Student: Which surface of the target, bacterial peptide deformylase, does this 65-residue minibinder cover?

Target sequence: MLKVIKYPNPILKKVAEPVRIFDEALKKIVDAMYETMYASYGIGLAAPQVADSRRFFVIDIHYRPEENELINKDPMVFINPEIIKKEEDIIWEEGCLSLPGLLIPVKRSKKIILKAQDLEGSFIEIQAEDLKAVCIQHELDHLNGVLLTDKLTKEELTLFKKKMERGEILRIESEDEHHPALMG

Starting binder: MVIDIRLRNKKLAKKIEKDLREAYKKMSDEEFEKFARKYLKGLGNPYIYKNEDGELVVEVYPPQI

Here is the predicted structure of the unmutated complex.
């Protein structure tokens, strides 16, 4: 299990470096990210969110734990990803494991073509649409230091910061680890 | 009490809201919080707090991107 880094930690704003070595250590981190994503009730997780400043992320758009646990897990990893084509628009209400309590409408491309590498370093090309396209674009933003908070007005960001402070207090009472300096 | 169940499964969201409202009628705020945390375990990302007006708020978010 890896720790999910929370806003406003500056590591989330760092631009991730390319993955150059495809080794067993990378495989182990990716496996730990799958487990972290599932345990955190997420369908996407980018390496910077677990303090790894390299360009890769994982997704599983089929993970729907709120519906009878009949989900066959189907995780994917995309390394050194690049979107090479974008088409159409979709608006999706997005949340982020690093931004607890934030759920906002975001305009994304509805259809994309993604070029990336797998765990062996082999190049792959994927067509994605709807939720899969949204999720990929969200996770790619993390690799460029872009967060959902960057899409808020100043007023909205102030409100979110106040809400996050209240949520952090409640999390402390639920036995989650906390950092008092982040509670303001 | 304010309840906002943001789950994609709308039937489940309505059932959860109904169950939480019925339980709240029978409990103190402290008892309800303990009940709600146990009831919501594994059903998404619950967020339980008091707003600026002193009302108990229960929000449940879908799996996050």
């Amino acid at each position: 299990m890896l720790k999910v880094i929370k806003y406003p930690n500056p590591i989330l704003k760092k631009v991730a470096e390319p993955v150059r070595i495809f080794d067993e250590a990378l495989k182990k981190i990716v496996d730990a990210m799958y487990e972290t994503m599932y345990a955190s009730y997420g369908i996407g997780l980018a390496a910077p969110q677990v303090a790894d400043s390299r360009r890769f992320f994982v997704i599983d758009i089929h993970y729907r734990p709120e519906e009878n646990e009949l989900i066959n897990k189907d995780p994917m990893v995309f390394i050194n990803p690049e979107i090479i084509k974008k088409e159409e628009d979709i608006i999706w209400e997005e949340g982020c494991l690093s931004l607890p309590g934030l759920l906002i409408p975001v305009k994304r491309s509805k259809k994309i073509i993604l070029k990336a590498q797998d765990l062996e370093g082999s190049f792959i090309e994927i067509q994605a649409e709807d939720l899969k396209a949204v999720c990929i674009q969200h996770e790619l933003d993390h690799l460029n230091g872009v967060l959902l908070t960057d899409k808020l007005t100043k007023e909205e960001l102030t409100l979110f910061k106040k809400k996050m402070e209240r949520g952090e207090i409640l999390r402390i009472e639920s036995e989650d680890e906390h950092h008092p300096a982040l509670m303001g | 009490m304010v309840i906002d169940i943001r789950l994609r499964n709308k039937k489940l969201a309505k059932k959860i809201e109904k169950d939480l409202r019925e339980a709240y009628k029978k409990m103190s705020d402290e008892e309800f919080e303990k009940f709600a945390r146990k009831y919501l375990k594994g059903l998404g990302n619950p967020y339980i707090y008091k707003n600026e007006d002193g009302e108990l708020v229960v929000e449940v978010y879908p799996p996050q991107i």

Tutor: It covers a pocket and its rim. Binder I65 sits among target I43, E94, C135 and H138, while binder Y47 and Y61 lie against the target loop from P100 to L103. All structures here are computed, and every effect on binding is a judgment from the modelled interface, not a measurement.

Student: With G44A, is binding tightened or loosened?

Tutor: Seemingly neither, in the prediction. Glycine and alanine in this binder loop both just graze target Y41, so the added methyl has little to do. A few contacts appear elsewhere, but the starting design stays.

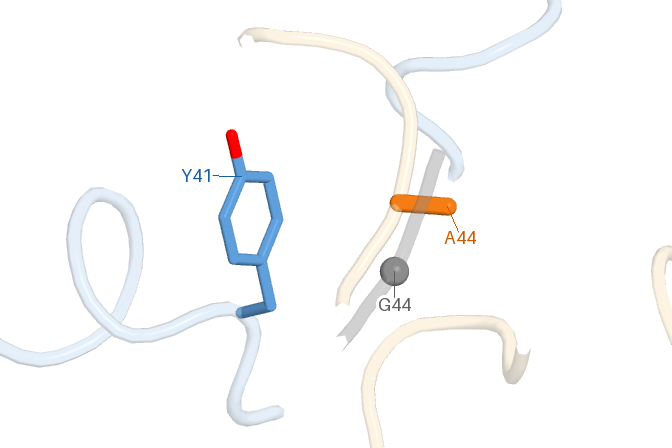
G44A near target Y41, with the old side chain gray, the new one orange and target residues blue. Only one of the repeated predictions is pictured each time, with dashes for its possible hydrogen bonds; the text goes by what most predictions agree on, which may be fewer bonds.

Student: What would you expect from D4E+I65M?

Tutor: Expect stronger binding, probably. Binder position 4, on the first strand, has no stable target contact either way. At the binder's tip, methionine keeps isoleucine's packing partners and also reaches target V134. A longer, flexible side chain may suit the pocket, though the two edits aren't separated. Both carry forward.

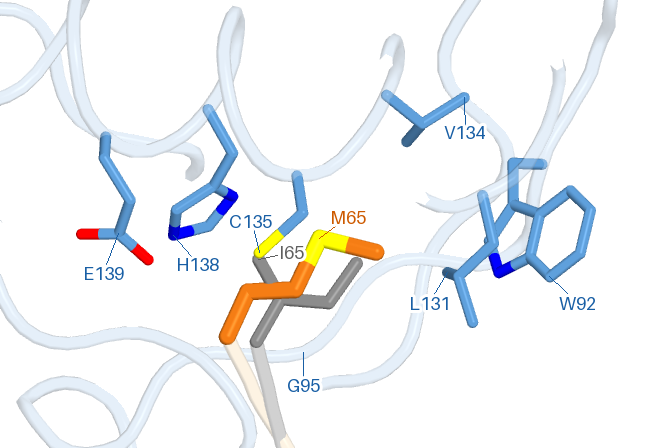
I65M among target W92, V134, C135 and H138.

Student: Does binding survive L43K intact?

Tutor: Yes, and it is predicted to improve. In this binder loop, leucine brushes target E66 and lysine brushes target Y41, while binder L7 loses its packing against target E66. These contacts don't explain the gain, but L43K is kept.

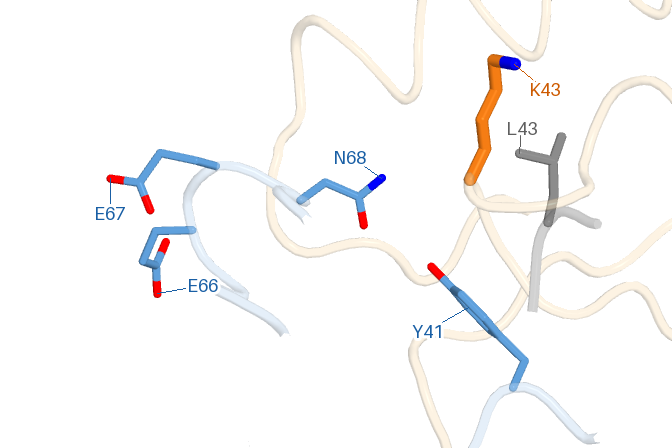
L43K with target Y41, E66, E67 and N68.

Student: Would Q64F+M65L bind better or worse than the best design so far?

Tutor: Worse, by prediction. In the binder's tail, phenylalanine keeps glutamine's backbone hydrogen bonds to target Y41 and I43 but loses contact with target L97. Leucine stays in the pocket without reaching target V134, and the binder shifts. Either lost contact could matter.

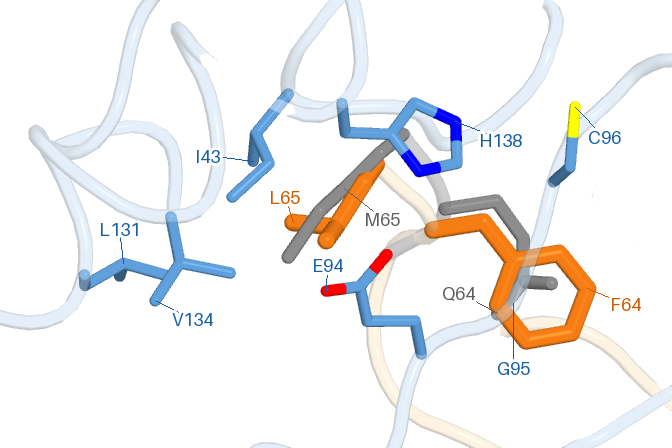
Q64F+M65L among target I43, C96, V134 and H138.

Student: Does the R8M+D29Y mutant bind less well?

Tutor: Yes, less well, as modelled. Binder loop residue R8 rests against target W92, whereas methionine lies against target R64. On the binder's second helix, D29 touches target M183, but tyrosine finds no lasting partner. The binder also moves, and neither edit can be blamed alone.

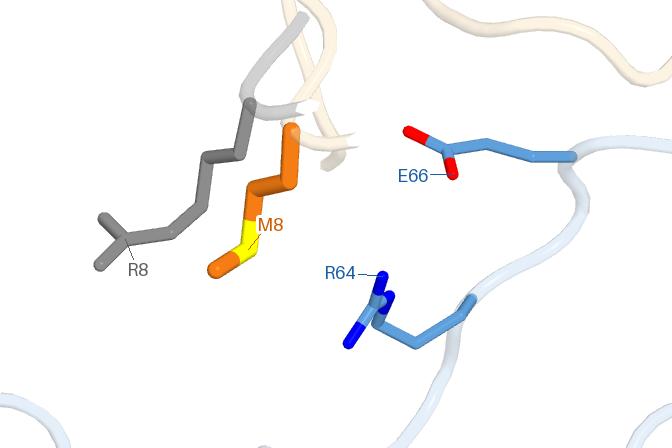
R8M near target R64 and E66, with the old binder laid onto the new pose.

Student: Does N45D tighten or loosen binding?

Tutor: It loosens it, by the look of the prediction. Asparagine in this binder loop sits against target Y41, while aspartate hardly reaches it. The two are similar in size, so a negative charge may be unwelcome beside that aromatic ring.

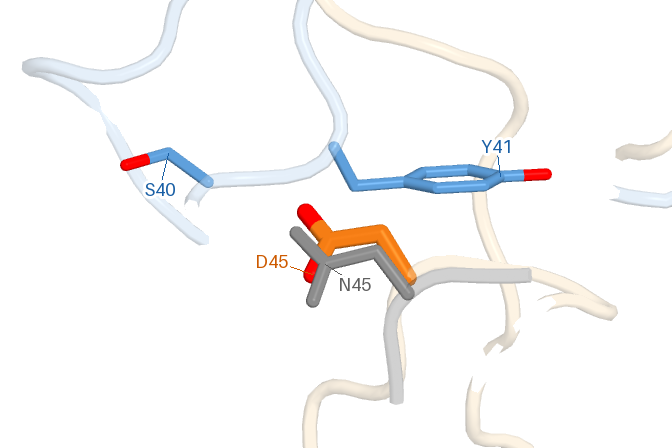
N45D beside target S40 and Y41.

Student: What should I expect with L56M?

Tutor: Expect weaker binding, likely. Neither residue at this spot on the binder's third strand holds a target contact. Yet the binder repositions, its R6 leaving target L103 and its R8 leaving target W92. The effect may be indirect, through the binder's own packing.

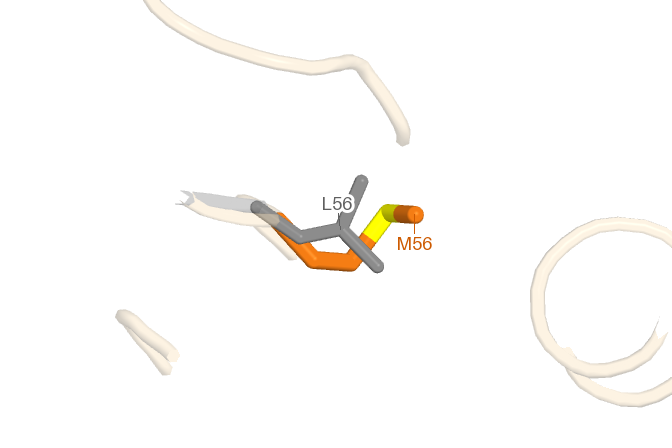
L56M, with the old binder laid onto the new pose and no target residue close enough to draw.

Student: Does binding come through K50M intact?

Tutor: No, it is predicted to weaken. K50, on the binder's second strand, hydrogen-bonds through its backbone to target R166 and leans on target M183. Methionine only skims target E168, and the binder settles differently. Losing those rim contacts may be the cost.

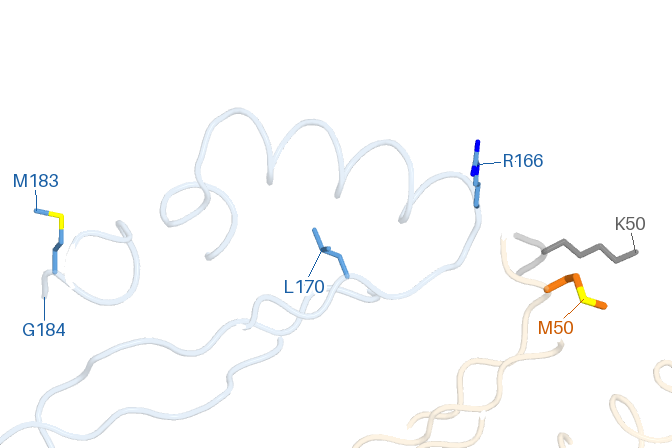
K50M with target R166, L170, M183 and G184.

Student: Would the Y61M mutant bind better or worse?

Tutor: Better than the best design so far, in the model. Tyrosine in this binder loop hydrogen-bonds to target K163 and the backbone of target G101. Methionine gives up those bonds, keeps the packing against target G101 and L103, and adds target I169 as the pose changes. A flexible nonpolar chain seems to suit this greasy patch. Y61M carries forward.

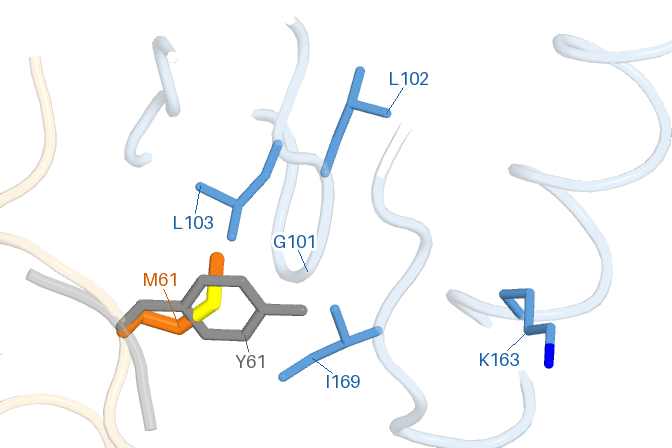
Y61M against target G101, L103, K163 and I169.

Student: Does L7R+E52R bind less well than that?

Tutor: Yes, far less well, by prediction. In a binder loop, R7 forms a salt bridge with target E66, where leucine simply packs. Binder loop position 52 has no consistent partner before or after. Meanwhile binder R8 and Y49 lose hydrogen bonds to the backbones of target I61 and I169. A new salt bridge is no guarantee of a gain, though either edit could be responsible.

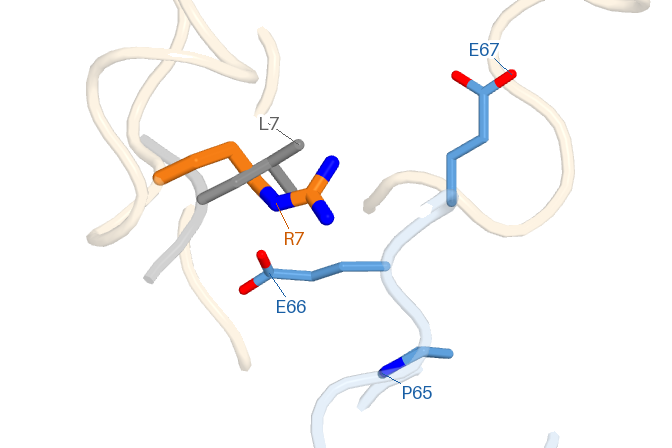
L7R beside target P65, E66 and E67.

Student: With K50R+Q64K, is binding tighter or looser?

Tutor: Much looser, going by the model. Binder position 50 only grazes target E168 with either residue. In the tail, K64 keeps the backbone pairing with target Y41 and I43 but lacks glutamine's hydrogen bond to the backbone of target C96. A charge may fit poorly at the pocket's mouth, but that edit isn't tested alone.

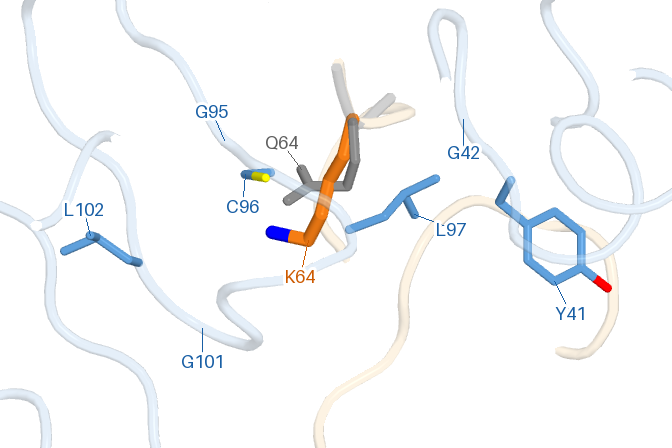
Q64K among target Y41, G95, C96 and L97.

Student: What would you expect if R6E+M65I were applied?

Tutor: Expect weaker binding, likely. Binder loop residue R6 forms a salt bridge with target E93 while sitting near positive target R171. Glutamate reverses this, so one attraction and one repulsion remain. Isoleucine at the binder's tip loses target V134, which again hints that reach matters there.

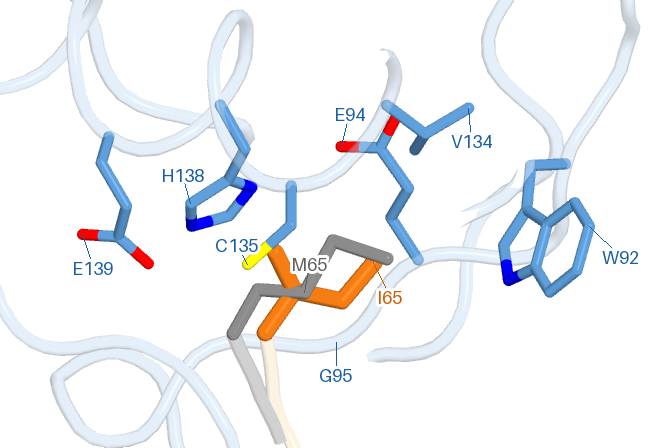
M65I among target E94, V134, C135 and H138.

Student: Does binding survive G44Q+P62K intact?

Tutor: No, predicted binding weakens greatly. Both binder loop positions gain contacts: Q44 packs against target Y41 and P65, and K62 trades proline's contact with target L103 for a salt bridge and hydrogen bond to target E93. But binder R8, N9 and N45 each lose a contact. Replacing glycine and proline may disturb the loop shapes.

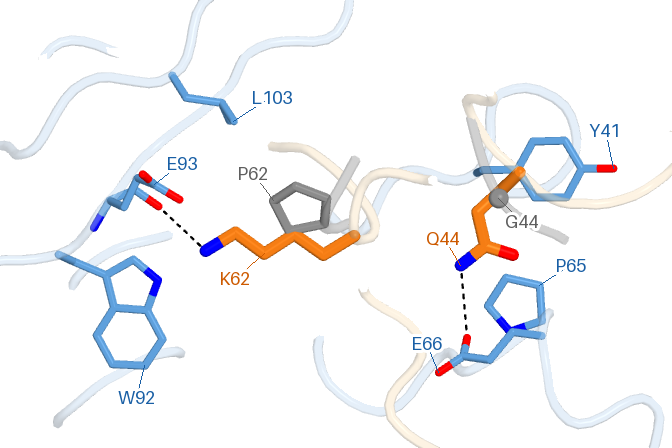
G44Q+P62K with target Y41, P65, E93 and L103.

Student: Would E59M bind better or worse than the best design so far?

Tutor: Better, as computed. On the binder's third strand, methionine keeps glutamate's contact with target I169 and gives up its salt bridge to target R171, which binder E4 takes over. A nonpolar neighbour probably suits I169 better. E59M is kept.

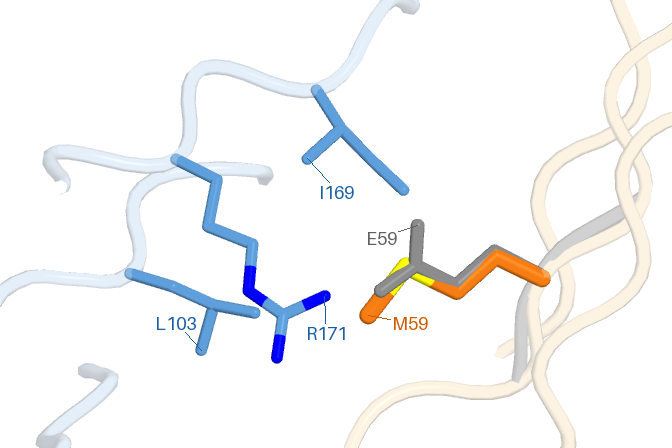
E59M near target L103, I169 and R171.

Student: Does the M61Y mutant then bind less well?

Tutor: Yes, far less well in the prediction. The restored tyrosine touches target L103 and I169, but loses methionine's contact with target G101 and regains neither of its earlier hydrogen bonds. Binder N45 also lets go of target S40 and Y41. Single edits in both directions thus favor methionine here.

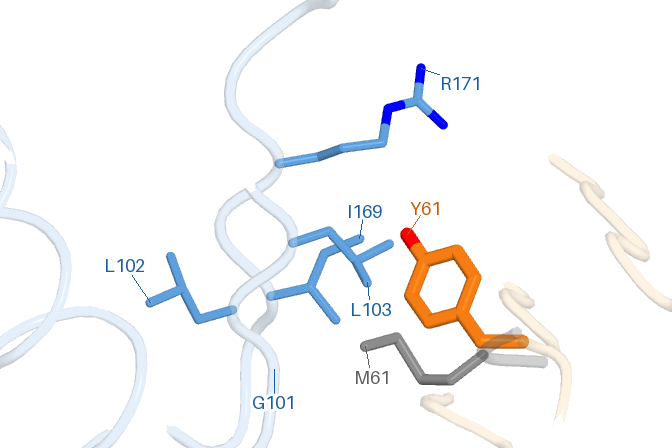
M61Y against target G101, L103, I169 and R171.

Student: Which design is best overall?

Tutor: The one carrying D4E+L43K+E59M+Y61M+I65M. It is predicted to bind far better than the starting design, and its interface is modelled with confidence.

Its sequence is: MVIEIRLRNKKLAKKIEKDLREAYKKMSDEEFEKFARKYLKGKGNPYIYKNEDGELVVMVMPPQM

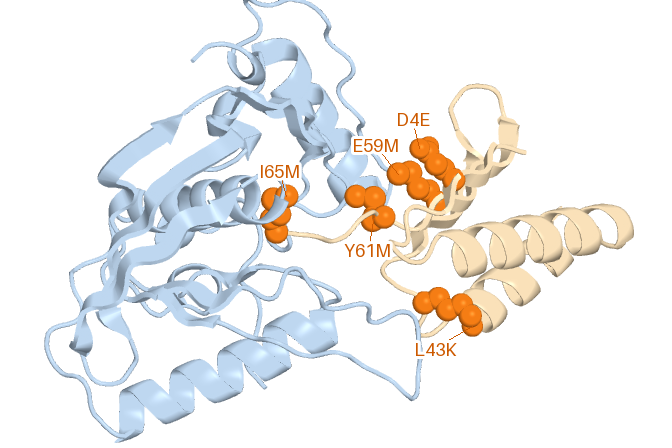
The final complex, with the target pale blue, the binder pale orange and side chains that differ from the start as orange spheres.

Student: So what does this target want from a binder?

Tutor: The predictions favor a tail that pairs with the target's backbone and fills the pocket. Binder Q64 offers a neutral hydrogen-bonding side chain to target C96, and binder M65 reaches target V134, although both positions change only in paired edits. On the rim, they favor flexible nonpolar side chains: binder M61 against target G101, L103 and I169, and binder M59 against I169. Binder Y47, Y49 and P62 pack around that patch, neutral binder N45 sits by target Y41, and binder E4 pairs with target R171. Binder K43, K50 and L56 are also preferred, for less clear reasons.

The predictions argue against tyrosine at binder position 61 and aspartate at 45. Less certainly, they also argue against phenylalanine or lysine at 64, branched side chains at 65, and salt bridges gained at the expense of existing packing and hydrogen bonds.